User: The target is the thiamine biosynthesis protein ThiS from a Gammaproteobacteria bacterium.

Target sequence: MVLVEFTPNLEKHLACPTQEVEGSSVREVLQACCEQNPELRSYILDDQNRIRKHIAVFVDGVIITDKIQQSDKVKDKSVVYVAQALSGG

Starting minibinder: SNKLEPLEVPLSQDELRKLARGEGKAIIERLKRRFGAEVDVIPIREEYSDGMAPYVLKALKRHSRSVLIVVIWLDDNGEPVGYFVFLRRN

All structures and binding effects discussed here come from computation, not experiment.

Binder loop residue K3 grazes target D60 and G61. How does K3R stack up against the starting template?

Expert: Roughly level in predicted binding, so the template stays. Arginine hydrogen-bonds to the backbone of target D60, but a bond at the exposed rim probably gains little over one with water.

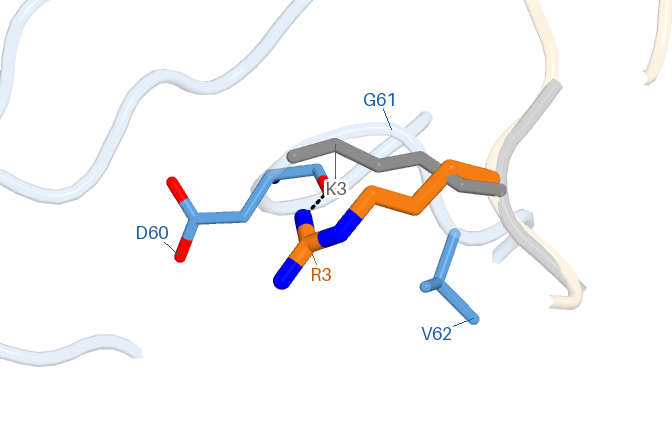
K3R near target D60, G61 and V62, with the old side chain gray, the new one orange and target residues blue. Dashes in these pictures mark polar contacts in a single prediction; some don't hold up in repeat predictions, and the text doesn't count them.

User: Binder A53, in a helix, rests against target I63. Gain, loss or no change from A53G?

Expert: A predicted loss. Glycine only brushes target I63 and I64, and binder E8 leaves target P8. Removing the methyl likely costs both hydrophobic contact and helix stability.

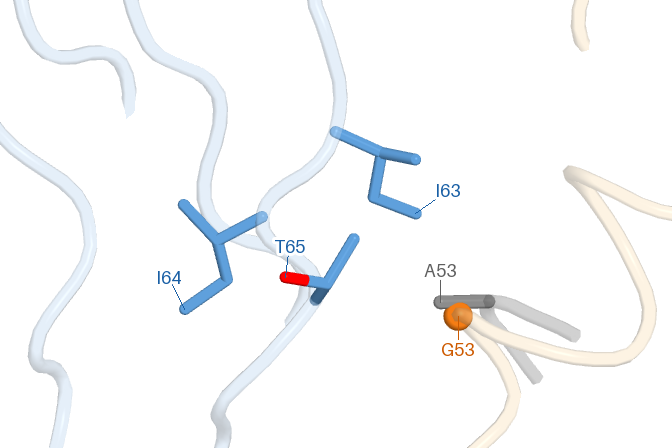
A53G with target I63, I64 and T65.

User: Binder W73, on a strand, lies against target K53 and H54. Would W73L disrupt binding?

Expert: No, modelled binding improves, and this becomes the template. Leucine keeps only the H54 contact. Binder S49 now bonds to target K53's backbone instead of using its own, and binder E8 reaches target L86, while E46 loses its backbone bond to K53 and M52 eases off target A56. A smaller hydrophobic side chain may let the neighboring loop settle better.

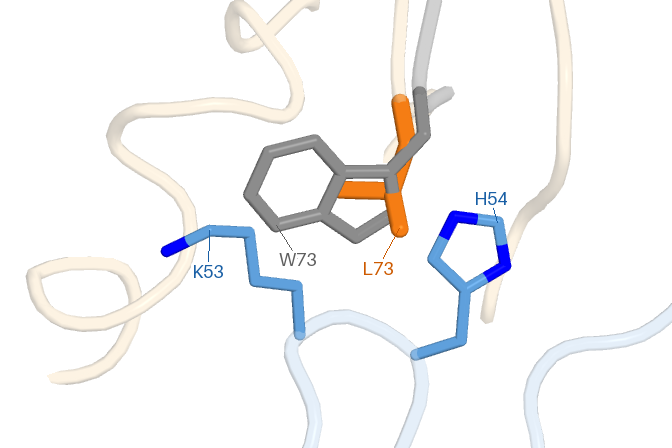
W73L with target K53 and H54.

User: Binder loop residue E47 skims target K53. Should I expect E47Y to boost binding?

Expert: No, a decline is predicted. Tyrosine lies against K53 and bonds to it through its backbone, and binder M52 meets target I63, but S49's hydrogen bond disappears. Losing that bond and a negative charge near the lysine may outweigh the additions.

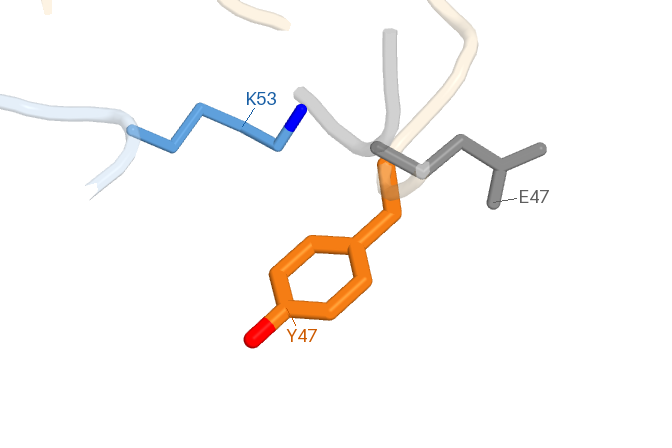
E47Y with target K53.

User: Binder S49 touches target K53 and hydrogen-bonds to its backbone. How does S49Q compare with the template?

Expert: It falls behind in the predictions. Glutamine gives up K53 and only grazes target K67, though binder M52 gains contact with target I63. Serine's short reach probably suits this close backbone bond.

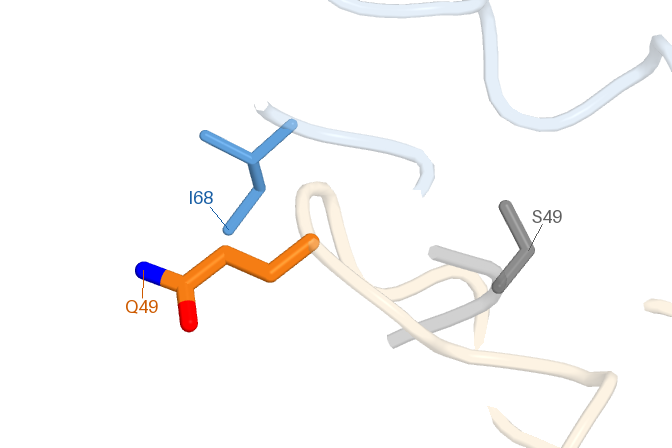
S49Q with target I68, the old binder superimposed on the new pose.

User: Binder P54, in a helix, has no consistent target contact. Gain, loss or no change from P54D?

Expert: No real change is predicted, so P54 stays. Aspartate brushes target T65, binder L4 and L57 meet target I63, and binder F84 meets target Q84. These additions bring no evident benefit.

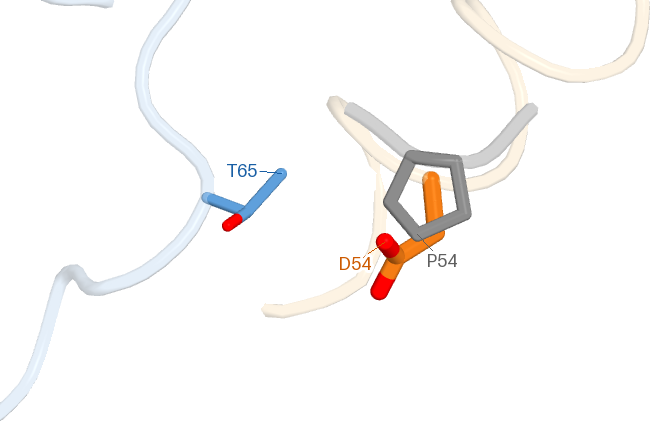
P54D with target T65.

User: Binder loop residue E8 touches target P8 and L86 and hydrogen-bonds to N9's backbone. Would E8D disrupt binding?

Expert: No, computed binding looks undisturbed. The shorter aspartate keeps just a faint L86 contact, while binder F86 reaches target I63. Glutamate's contacts seem dispensable, though the template retains it.

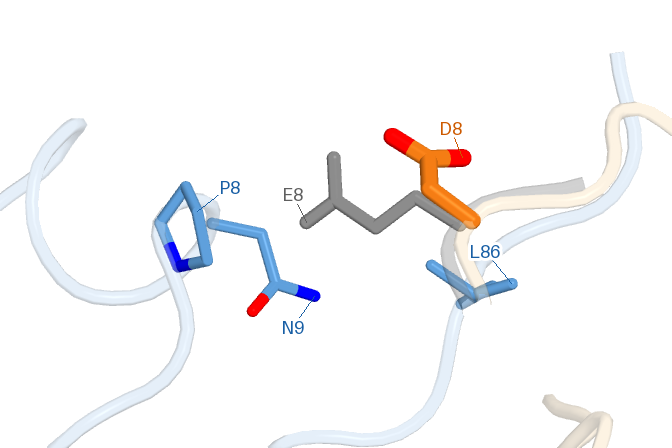
E8D with target P8, N9 and L86.

User: Binder V9, in the same loop, lightly touches target L86. Should I expect a boost from V9I?

Expert: No, expect no change. Modelled isoleucine touches L86 just as lightly, so its extra carbon apparently finds nothing to fill.

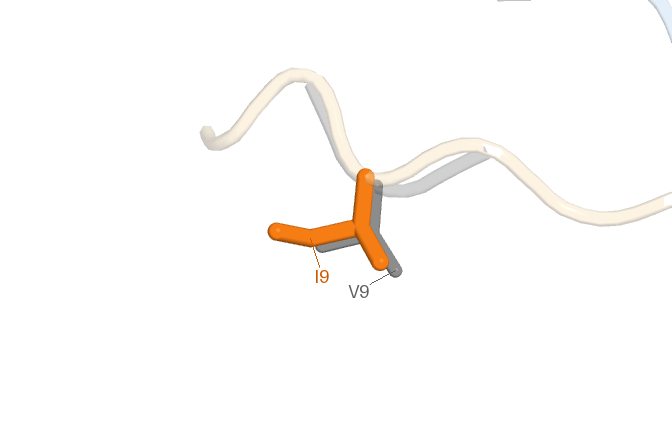
V9I, with no target residue near enough to be drawn.

User: Binder L73 sits against target H54. How does L73P stack up against the template?

Expert: Far behind it in predicted binding. Proline has no lasting target contact, although binder M52 gains one with target I63. Unlike leucine or tryptophan, proline lacks a backbone NH, so it probably distorts the strand as well as abandoning H54.

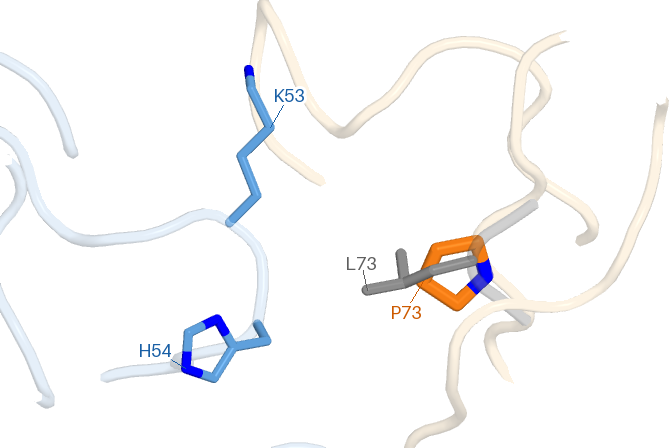
L73P with target K53 and H54.

User: Binder loop residue D50 forms salt bridges with target K53 and K67. Gain, loss or no change from D50K?

Expert: A loss, by prediction. Lysine finds no stable partner and S49's hydrogen bond goes, despite new contacts of binder M52 with target I63 and binder F84 with target Q84. The target's lysines likely repel the reversed charge.

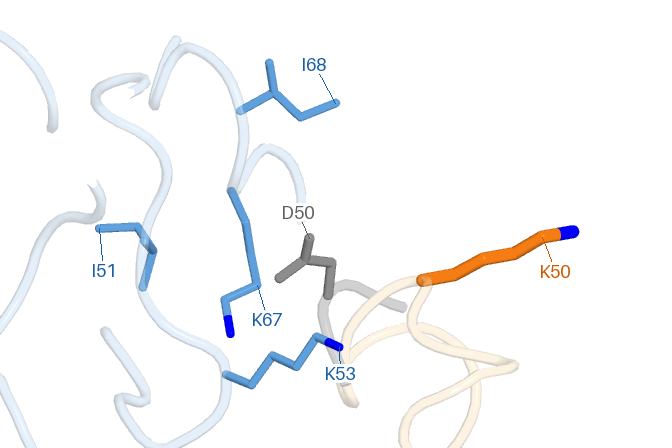
D50K with target I51, K53, K67 and I68.

User: Binder K3 skims target D60, G61 and V62. Would K3Y disrupt binding?

Expert: No, predicted binding holds about steady, and K3 stays. The ring lies against D60 and G61. With lysine, arginine and tyrosine all comparable, this position seems permissive.

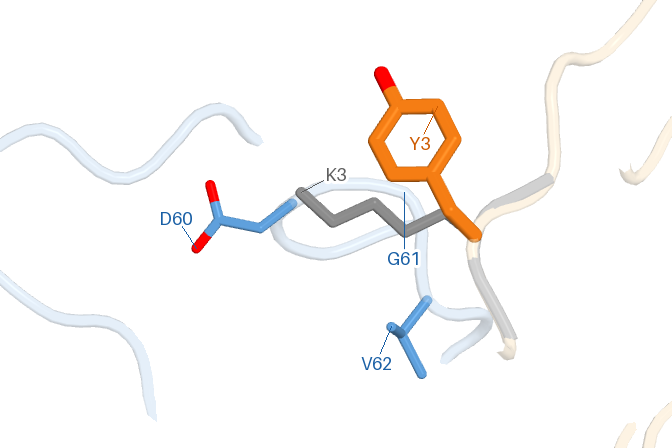
K3Y with target D60, G61 and V62.

User: Binder Y83, on a strand, pairs backbones with target L86 and leans on L86 and S87. Should I expect Y83M to boost binding?

Expert: No, expect a decline. Methionine keeps both L86 interactions but loses S87. Binder Q13 also loses its backbone bond with target G89, while binder E8 gains contact with target N9. The broad ring may help hold the target's tail in place.

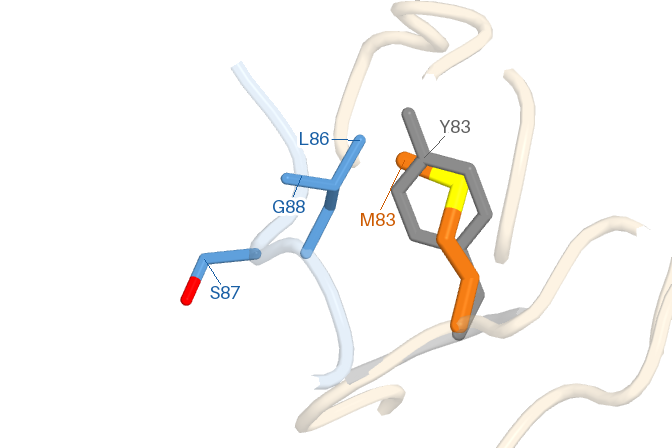
Y83M with target L86, S87 and G88.

User: Binder M52, in a helix, brushes target A56 and I63. How does M52L compare with the template?

Expert: Roughly level in the predictions, so it isn't carried forward. Leucine sits more firmly on I63, and binder S49's backbone bonds to target K67. Either hydrophobic side chain appears adequate.

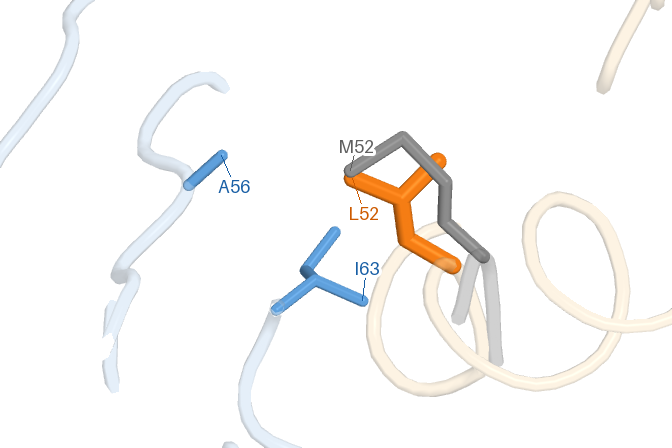
M52L with target A56 and I63.

User: Binder loop residue E46 touches and hydrogen-bonds to target H54. Gain, loss or no change from E46A?

Expert: A computed loss. Alanine merely grazes target K53, and binder F84 also parts from H54. The carboxylate probably helps position the histidine, which a methyl cannot do.

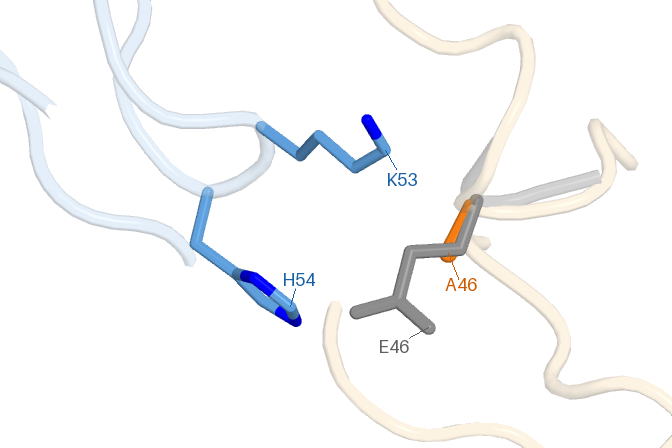
E46A with target K53 and H54.

User: Binder E8 contacts target P8, L86 and the backbone of N9. Would E8T disrupt binding?

Expert: No, binding is predicted to stay similar, and the template is unchanged. Threonine only skims L86, while binder L57 meets target I63. Together with E8D, this suggests neither length nor charge matters much here.

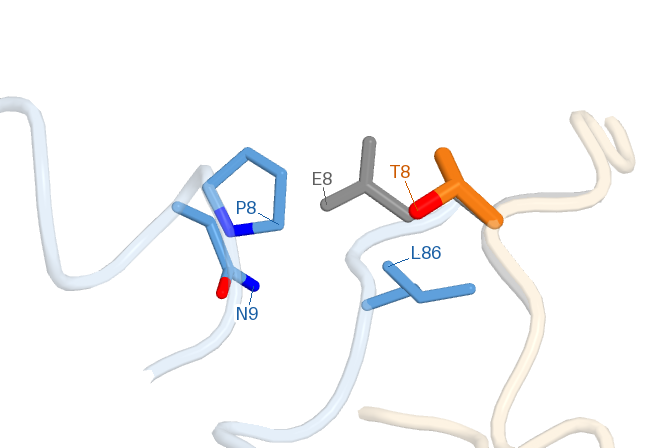
E8T with target P8, N9 and L86.

User: Binder loop residue L4 rests on target F58 and pairs backbones with target G61. Should I expect L4Y to boost binding?

Expert: No, expect a steep decline. Tyrosine touches F58 and G61, but the backbone bond is gone. Binder P6 loses F58 and meets target T7, and binder A53 leaves target I63. The ring is probably too bulky and shifts the binder out of place.

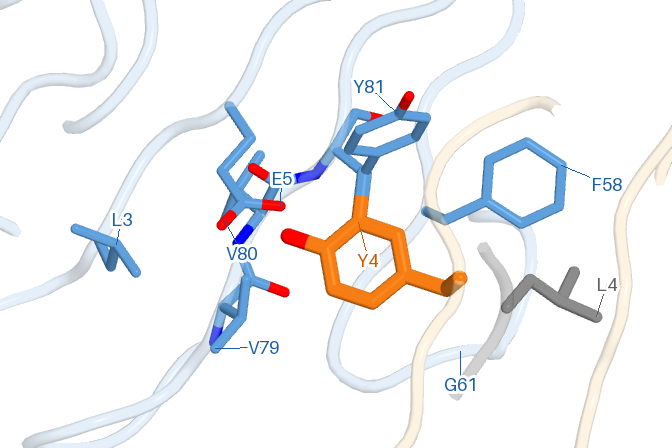
L4Y with target L3, E5, F58, G61, V79, V80 and Y81, the old binder superimposed on the new pose.

User: Binder P6, on a strand, lies against target F58 and Y81. How does P6V stack up against the template?

Expert: Ahead of it in predicted binding, making it the new template. Valine keeps both aromatic contacts and adds target A83, while binder F84 gains A83 and releases target H54. Branched valine suits a strand and likely fills this hydrophobic patch better.

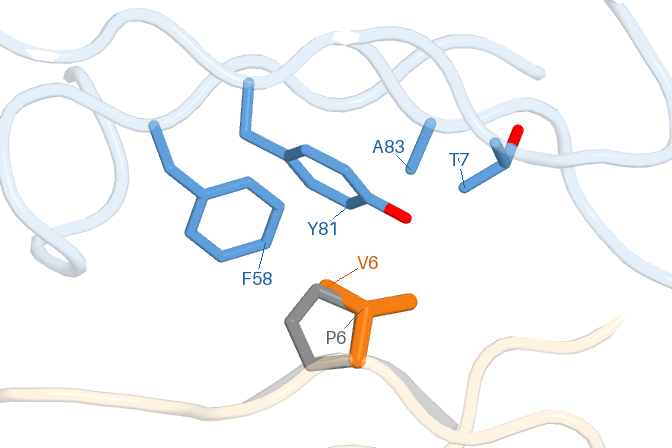
P6V with target T7, F58, Y81 and A83.

User: Which design comes out best overall?

Expert: P6V+W73L, which has a confidently modelled interface and is predicted to bind far better than the start.

Final sequence: SNKLEVLEVPLSQDELRKLARGEGKAIIERLKRRFGAEVDVIPIREEYSDGMAPYVLKALKRHSRSVLIVVILLDDNGEPVGYFVFLRRN

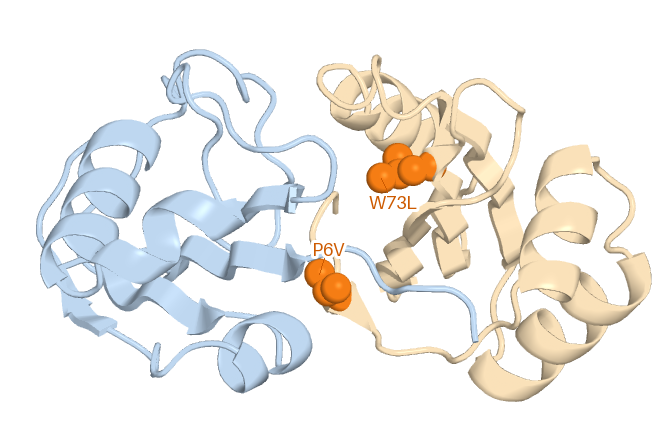
The final complex, target pale blue and binder pale orange, with side chains that differ from the start shown as orange spheres.

User: What does this target want from a binder?

Expert: The predictions favor modest hydrophobic side chains on its F58, Y81 and A83 patch: leucine at binder position 4, paired with target G61's backbone, and valine at 6. Binder F84 covers target I55, A56, A83 and A85, and binder F86 meets F58, though neither is varied here. Binder A53 supplies a helpful methyl against target I63.

Around target K53, H54 and K67, they favor acidic residues at binder positions 46, 47 and 50, a short hydrogen-bonding serine at 49 and leucine at 73. Along the target's tail, they favor tyrosine at 83, with backbone bonds from binder Y83 to target L86 and from binder L11 and Q13 to target G89.

Binder positions 3, 8, 9, 52 and 54 tolerate the mutations tried, and added contacts alone are a poor guide. The predictions argue against a bulky ring at 4 or 47, alanine at 46, a longer side chain at 49, positive charge at 50, glycine at 53, proline at 73 and losing the ring at 83.